Target, the Clp protease protein ClpS from Bacteroidota: MIYDVYMEKTKEKTITQEVTGTIDVKDLILFNDDVNTFDYVIGCLVEVCGHTYEQAEQCATIAHLKGKCPIKIGTYEELKPLCDELTRLKLTVSIK

Starting nanobody, numbered sequentially along the chain: EVQLLESGGGLVQPGGSLRLSCAASGFTVSSSAMSWVRQAPGKGPEWVSAITTRDGWTLYADSVKGRFTISRDNSKNTLYLQMNSLRAEDTAVYYCAKILGFSIFGFDYRGQGTLVTVSS

The predicted pose of the binder on its target:
């Protein structure tokens, strides 16, 4: 009886570890657009995402040349406020 | 007045090399993200490479990776494109440009370009 209770707790703990082994990590993606200046985009990334100027310039260059750039990684809850603010600033962004 | 003067183009055989130069005046070349753009006969402009301002980070189009190298010499206010292992499809007029817009047409103050012809 007592032994069965310990084994059930151990089994339950193992199952919990297996379920929590999946990480829900998403990308905030910046897309190229025909409206914004290069310097404006850089400024938005610095102010909203906390990028250094150098990081922001690299991201803007990638988005400009390749069409899109992942600019931040995190959970949906972490990215949503950033995505909403960048959208308000007229950048084209999505969480993927 | 901002000016960009491209030079160094010419006729080369496949597998050959050329170095293009872009002499800038009216601004400091390291103060703006810069690019090389090419336009082949009958085609639209194609981005080739870019270099960022302060850290000099570089990016290349897939078609030229491993063959072309963008660089700059701040003491001469000049941007360069070293082109190696040239192919017939590299035939184009090459322009240097400041990056001002977020679109592929966000160029400002383009020079006359320099013609590169790769032919047997």
């Amino acid at each position: 009886m007592i032994y069965d209770v310990y084994m059930e707790k151990t089994k339950e703990k193992t199952i919990t570890q297996e379920v929590t082994g999946t990480i829900d990590v998403k990308d905030l993606i910046l897309f190229n657009d025909d409206v914004n200046t290069f310097d404006y985009v850089i400024g938005c990334l610095v102010e909203v995402c906390g990028h250094t100027y150098e990081q922001a310039e690299q991201c803007a260059t990638i988005a400009h040349l390749k069409g899109k750039c992942p600019i931040k990684i995190g959970t949906y809850e972490e990215l949503k406020p950033l995505c909403d603010e960048l959208t308000r600033l007229k950048l084209t962004v999505s969480i993927k | 007045e901002v000016q960009l003067l491209e030079s160094g183009g010419g006729l080369v055989q496949p597998g050959g090399s050329l170095r293009l130069s872009c002499a800038a005046s009216g601004f400091t070349v390291s103060s703006s993200a810069m690019s090389w753009v090419r336009q082949a006969p009958g085609k639209g402009p194609e981005w080739v490479s870019a270099i960022t301002t302060r850290d000099g980070w570089t990016l290349y189009a897939d078609s030229v990776k491993g063959r072309f190298t963008i660089s700059r010499d701040n003491s001469k206010n000049t941007l360069y494109l070293q082109m190696n292992s040239l192919r017939a499809e590299d035939t184009a007029v090459y322009y240097c440009a400041k990056i001002l817009g977020f679109s592929i047409f966000g160029f400002d103050y383009r020079g006359q370009g320099t013609l590169v012809t790769v032919s047997s």

All structures and outcomes here are computer predictions, with nothing measured in the lab.

## Round 1: T52S and R54L

With T52S and R54L in CDR2, the nanobody is predicted to bind far worse than the starting design. Originally its Thr52 rests against target Glu57, and its Arg54 against target Tyr53. The variant cannot be placed reliably on the target, so there are no new contacts to interpret, and neither mutation can be blamed alone.

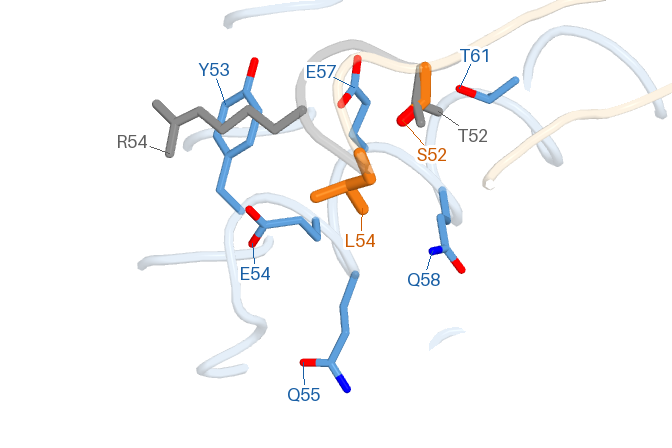
T52S and R54L, overlaid on the earlier pose near target Tyr53 and Glu57, with old side chains gray, new ones orange and target residues blue. Only one of the repeated predictions is pictured each time, with dashes for its possible hydrogen bonds; the text counts only contacts that most of the models share.

## Round 2: S35E and L100T

S35E in CDR1 and L100T in CDR3 give a large predicted gain, and both are carried forward. Binder Ser35 has no consistent partner, whereas the longer Glu35 reaches target His64 and hydrogen-bonds to it. Binder Ile99 now meets that histidine too. Thr100 keeps the main-chain bond that Leu100 makes with target Phe38. Although a few contacts elsewhere disappear, engaging His64 plausibly outweighs them; the two mutations are not separated here.

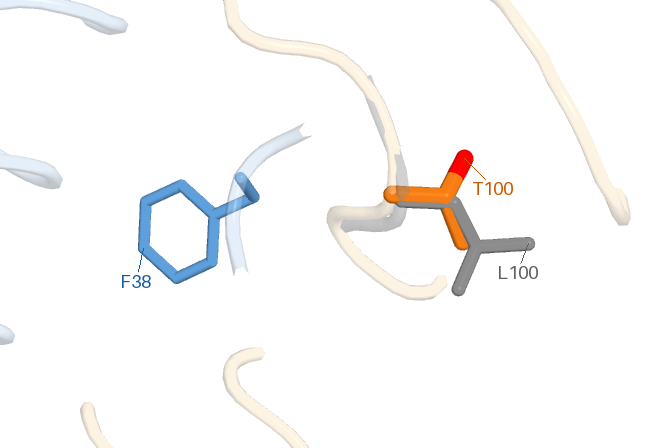
L100T beside target Phe38.

## Round 3: T52L and S103G

Pairing T52L with the CDR3 mutation S103G scores far below the best design so far. Binder Leu52 extends beyond target Glu57 to Gln58 and Thr61, while binder Leu59 loses target Ile62 and Lys66. Gly103 gives up serine's hydrogen bond to target Asp34 and gains a backbone bond to target His64, as binder Gly101 loses its own. Crowding at 52, the missing hydroxyl at 103, or both could be responsible.

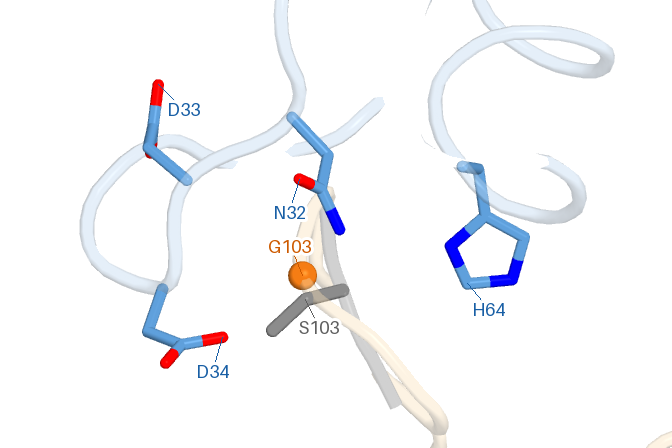
S103G with target Asp33, Asp34 and His64.

## Round 4: T52H

Predicted affinity decreases sharply with T52H alone. The histidine still touches target Glu57, adds Gln58 and hydrogen-bonds to Thr61. Its neighbours give up contacts, however: binder Asp55 loses its bond to target Gln58, and binder Leu59 leaves target Ile62. The ring may be too bulky for CDR2 to sit well against this helix.

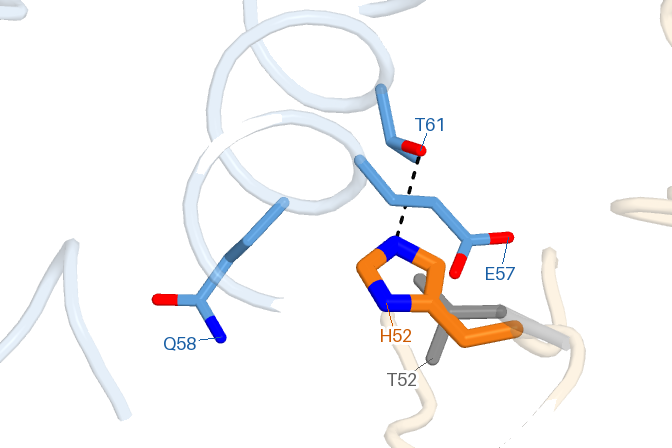
T52H facing target Glu57, Gln58 and Thr61.

## Round 5: T53S

The CDR2 mutation T53S is predicted to bind more tightly and joins the best design so far. Serine keeps the hydroxyl, and like threonine it bonds to target Glu57 through both backbone and side chain. Binder Thr52 also picks up target Gln58. Removing a methyl group may let the loop settle closer, though the contacts change little.

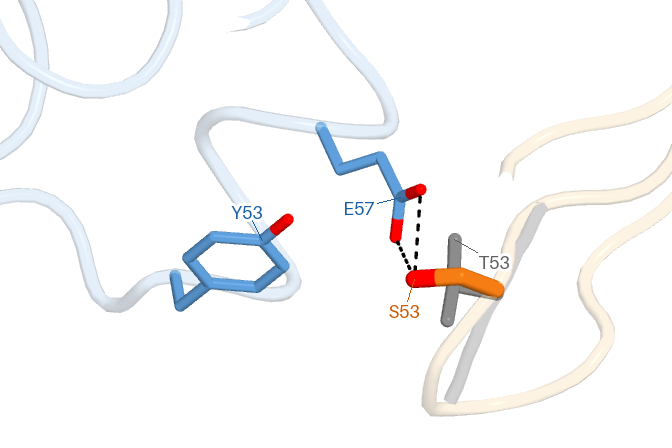
T53S near target Tyr53 and Glu57.

## Round 6: T52A and I99L

T52A together with I99L in CDR3 brings a large predicted loss. Binder Ala52 retains target Glu57 but no longer reaches Gln58. Leu99 touches target Phe38 and His64 just as isoleucine does, yet binder Gly101 loses its backbone bond to that histidine. Both mutations remove a beta-branched side chain and might alter loop shape, but their shares are unknown.

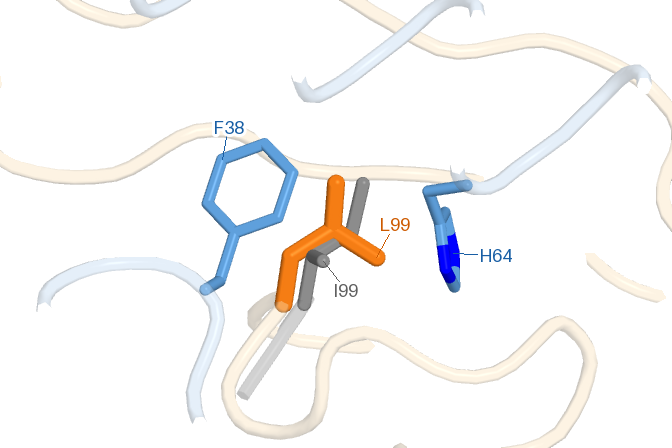
I99L with target Phe38 and His64.

## Round 7: L59N

With L59N in CDR2, the design is predicted to bind more weakly. Binder Leu59 spans target Ile62, Leu65 and Lys66, and asparagine keeps only Leu65. Two aliphatic side chains and the hydrocarbon stem of a lysine make a greasy patch, which probably suits leucine better than a polar amide.

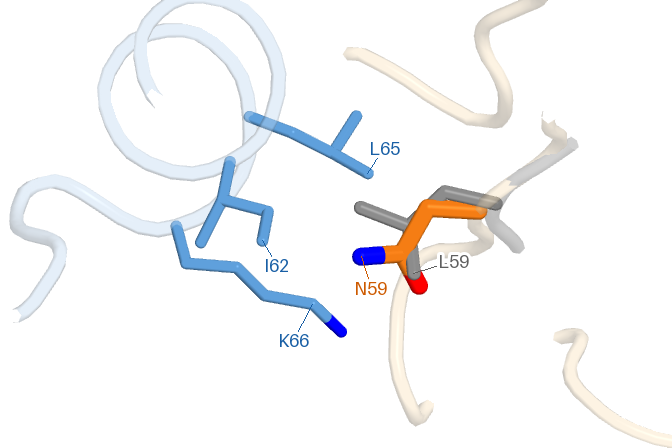
L59N opposite target Ile62, Leu65 and Lys66.

## Round 8: I99V and S103T

I99V and S103T leave predicted affinity about unchanged, and neither is kept. Binder Val99 still meets target Phe38 and His64. Thr103 preserves the main-chain bond to target Asp33 and lies against Asp33 and Asp34, without serine's hydrogen bond to the latter. These conservative mutations seem tolerated, at least as a pair.

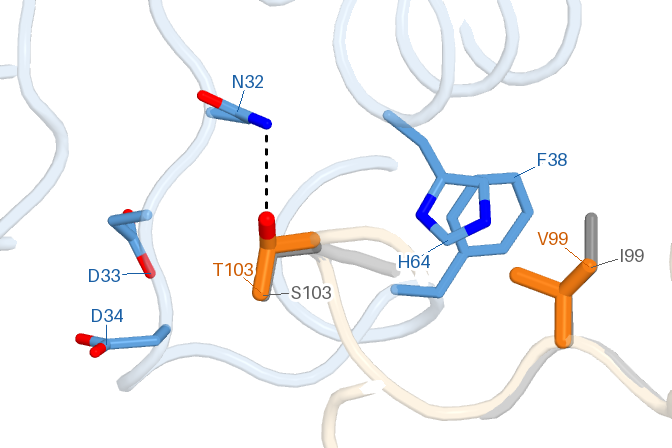
I99V and S103T with target Asp33, Asp34, Phe38 and His64.

## Round 9: D55N and I104P

Predicted affinity increases with D55N in CDR2 and I104P in CDR3, and both are carried forward. Binder Asp55 hydrogen-bonds to target Gln58 but puts a negative charge near target Glu57. Neutral Asn55 sheds both the bond and the repulsion while staying against target Glu54. Pro104 sits against target His64, which Ile104 only grazes, and the backbone bonds of CDR3 rearrange. Charge relief and a stiffer loop are both reasonable explanations.

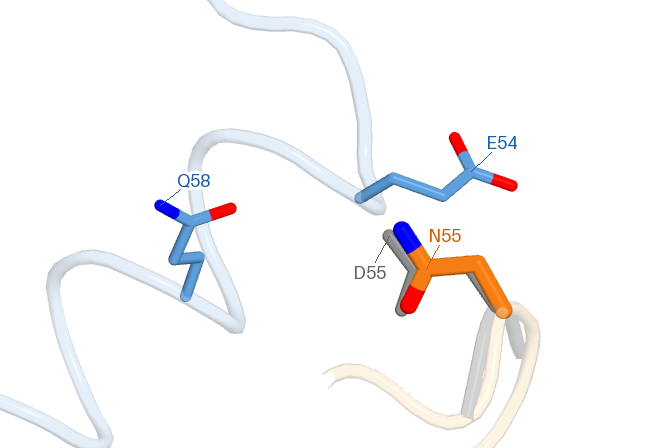
D55N beside target Glu54 and Gln58.

## Round 10: E35S and T52N

The reversion E35S, combined with T52N, scores far below the best design so far. Target His64 loses both its hydrogen bond from binder Glu35 and its contact with binder Ile99. Asn52 stays on target Glu57 and adds a bond to Thr61, but neither this nor new salt bridges elsewhere compensate. The result fits an important role for Glu35, though T52N may contribute.

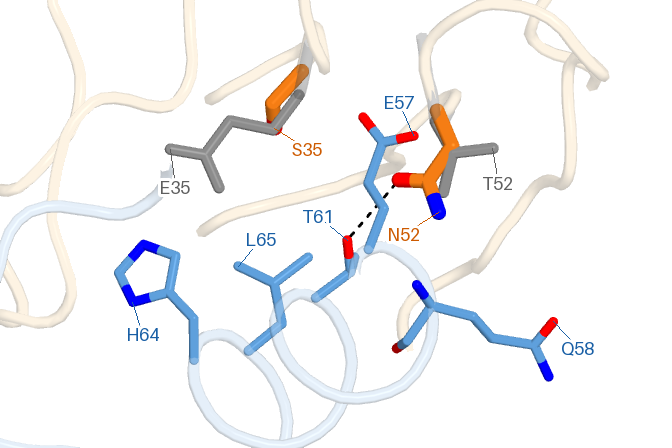
E35S and T52N with target Glu57, Thr61 and His64.

## Round 11: S32K and W57Q

A variant carrying S32K in CDR1 and W57Q in CDR2 is predicted to bind worse. Binder Lys32 forms a salt bridge to target Asp39, where serine has no regular contact. Binder Trp57 covers target Gln58 and Ile62, whereas glutamine only brushes Gln58 and Met1. Binder Leu59 also loses target Leu65 and Lys66. The lost packing probably costs more than the ion pair returns.

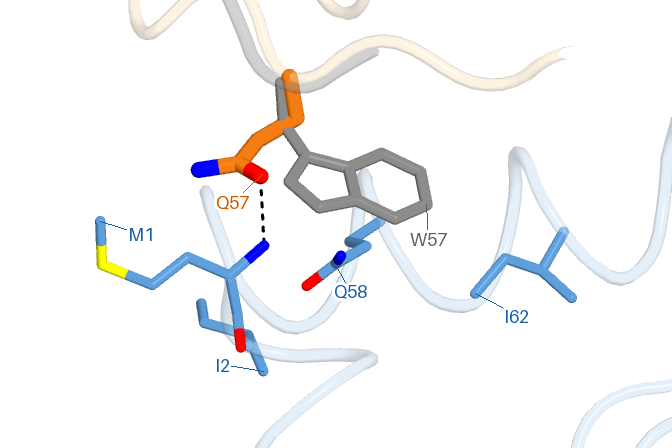
W57Q near target Met1, Gln58 and Ile62.

## Round 12: F102K

F102K in CDR3 causes a large predicted loss. Binder Phe102 fills a pocket lined by target Leu30, Phe31, Asn32, Val41, Ala60, Ala63 and His64, with main-chain bonds to Asp33 and Asn36. Lysine instead lies against target Val35 and Thr37, and nearby CDR3 hydrogen bonds break. The likely reason is the cost of burying a charge in a largely nonpolar cavity.

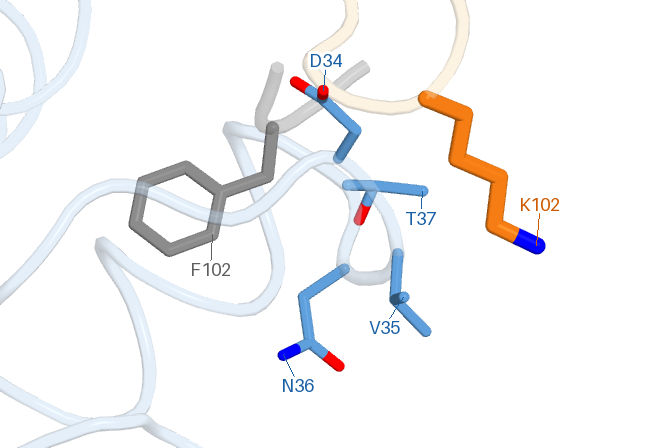
F102K, with the old binder overlaid on the new pose near target Val35 and Thr37.

## Round 13: A50H and F102R

Predicted affinity decreases steeply when A50H in CDR2 accompanies F102R. Beforehand, binder Ala50 just skims target Thr61 and Leu65, and Phe102 occupies the pocket. The variant has no dependable modelled position, so contacts cannot explain the result. Arginine may share lysine's difficulty, and histidine may lack room.

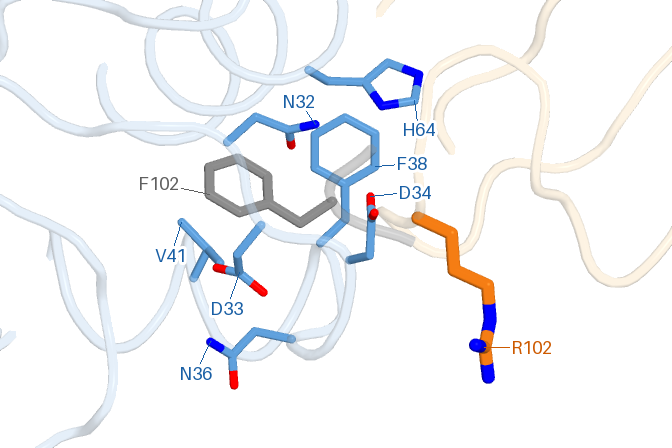
F102R with target Asn32, Asn36, Val41 and His64.

## Round 14: T52L

On its own, T52L scores below the best design so far. Leucine again spreads from target Glu57 onto Gln58 and Thr61, while binder Asn55 loses target Glu54 and binder Leu59 loses target Ile62. As with histidine, a larger side chain seems to gain contacts at its neighbours' expense. The drop is smaller than in round 3, which has both S103G and a different parent design.

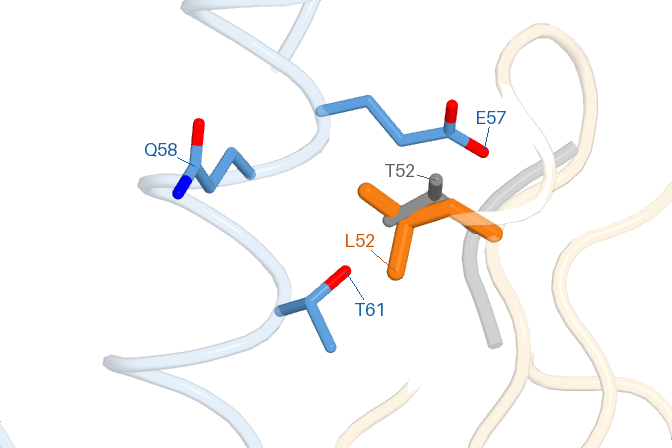
T52L against target Glu57, Gln58 and Thr61.

## Round 15: W57T

The single mutation W57T is predicted to bind more weakly. Threonine hardly reaches target Gln58 and misses Ile62, both of which the tryptophan covers. Binder Leu59 also trades target Lys66 for Thr61. Together with round 11, this suggests that the helix surface favors a broad, largely nonpolar side chain here.

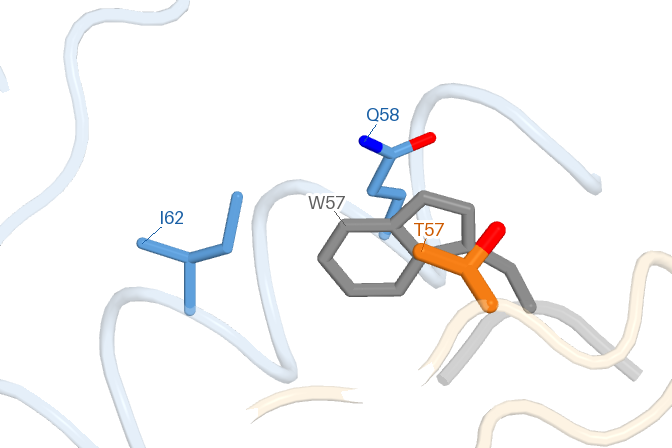
W57T beside target Gln58 and Ile62.

## Round 16: G101R and F102L

G101R with F102L scores about level with the best design so far and is not kept. Binder Arg101 preserves glycine's backbone bond to target His64. Leu102 touches less of the pocket than phenylalanine, but retains target Asn32, Val41 and Ala60 and the main-chain bond to Asn36. Leucine appears to be a workable hydrophobic substitute, unless Arg101 is offsetting a loss.

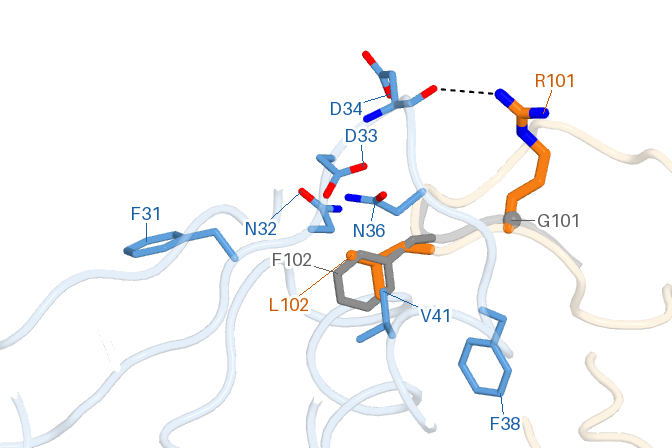
G101R and F102L with target Asn32, Asn36 and Val41.

## Round 17: F102R and D108S

With F102R and D108S, both in CDR3, the nanobody is predicted to bind far more weakly. Arg102 gives up the pocket contacts and bonds to the backbone of target Val35, while binder Gly101 and Ser103 lose hydrogen bonds. Binder Asp108 has only a glancing contact with target His64, and serine has no lasting one. Given the lysine result, the charge at 102 is the likelier cause.

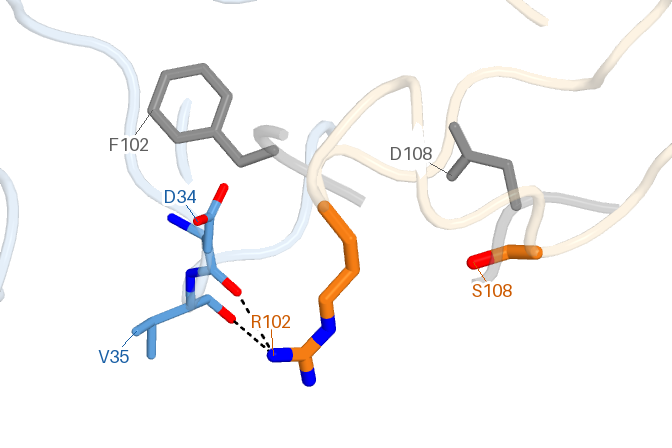
F102R and D108S, with the old binder overlaid on the new pose near target Asp34 and Val35.

## Round 18: F102I and P104I

F102I and the reversion P104I produce a predicted loss. Binder Ile102 keeps target Asn32, Val41 and Ala60 and leans on Asp33 and Asn36, but misses Leu30, Phe31, Ala63 and His64. Ile104 still touches target His64, as proline does. A less completely filled pocket or a more flexible loop could account for the change.

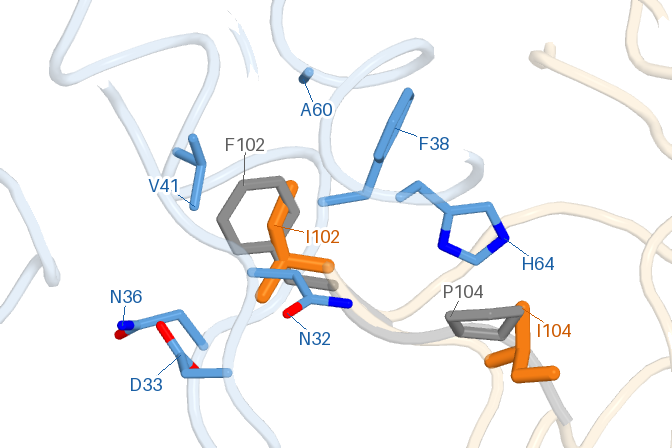
F102I and P104I with target Asn32, Val41, Ala60 and His64.

## What the predictions favor for ClpS

The best design overall comes from round 9. It carries S35E, T53S, D55N, L100T and I104P, has a confidently modelled interface, and is predicted to bind far better than the start.

Its sequence is: EVQLLESGGGLVQPGGSLRLSCAASGFTVSSSAMEWVRQAPGKGPEWVSAITSRNGWTLYADSVKGRFTISRDNSKNTLYLQMNSLRAEDTAVYYCAKITGFSPFGFDYRGQGTLVTVSS

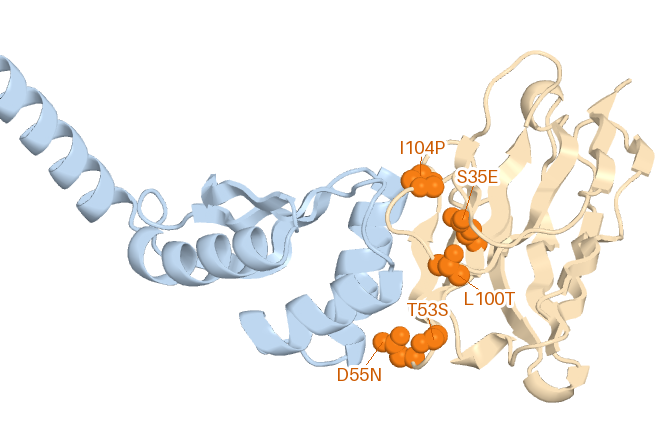
The whole final complex, with the target pale blue, the binder pale orange and side chains that differ from the start as orange spheres.

The predictions favor a hydrophobic anchor at binder position 102, filling the pocket around target Val41 and Ala60. Phenylalanine suits it, and leucine does about as well alongside Arg101. Around this anchor, the CDR3 backbone bonds to target Asp33, Asn36 and Phe38. The preferred design also surrounds target His64, with a hydrogen bond from binder Glu35 and packing from Ile99 and Pro104, although none of these is tested alone.

Along the target helix, the favored CDR2 has a compact threonine at 52, a small hydroxyl side chain at 53 for target Glu57, and perhaps a neutral residue at 55 beside the acidic patch. Binder Trp57 and Leu59 supply nonpolar cover around target Ile62.

The changes to avoid are a positive charge at binder position 102, smaller polar residues at 57 or 59, and extra bulk at 52. Every variant that replaces Thr52 is predicted to bind worse, even when the new side chain touches more of the target.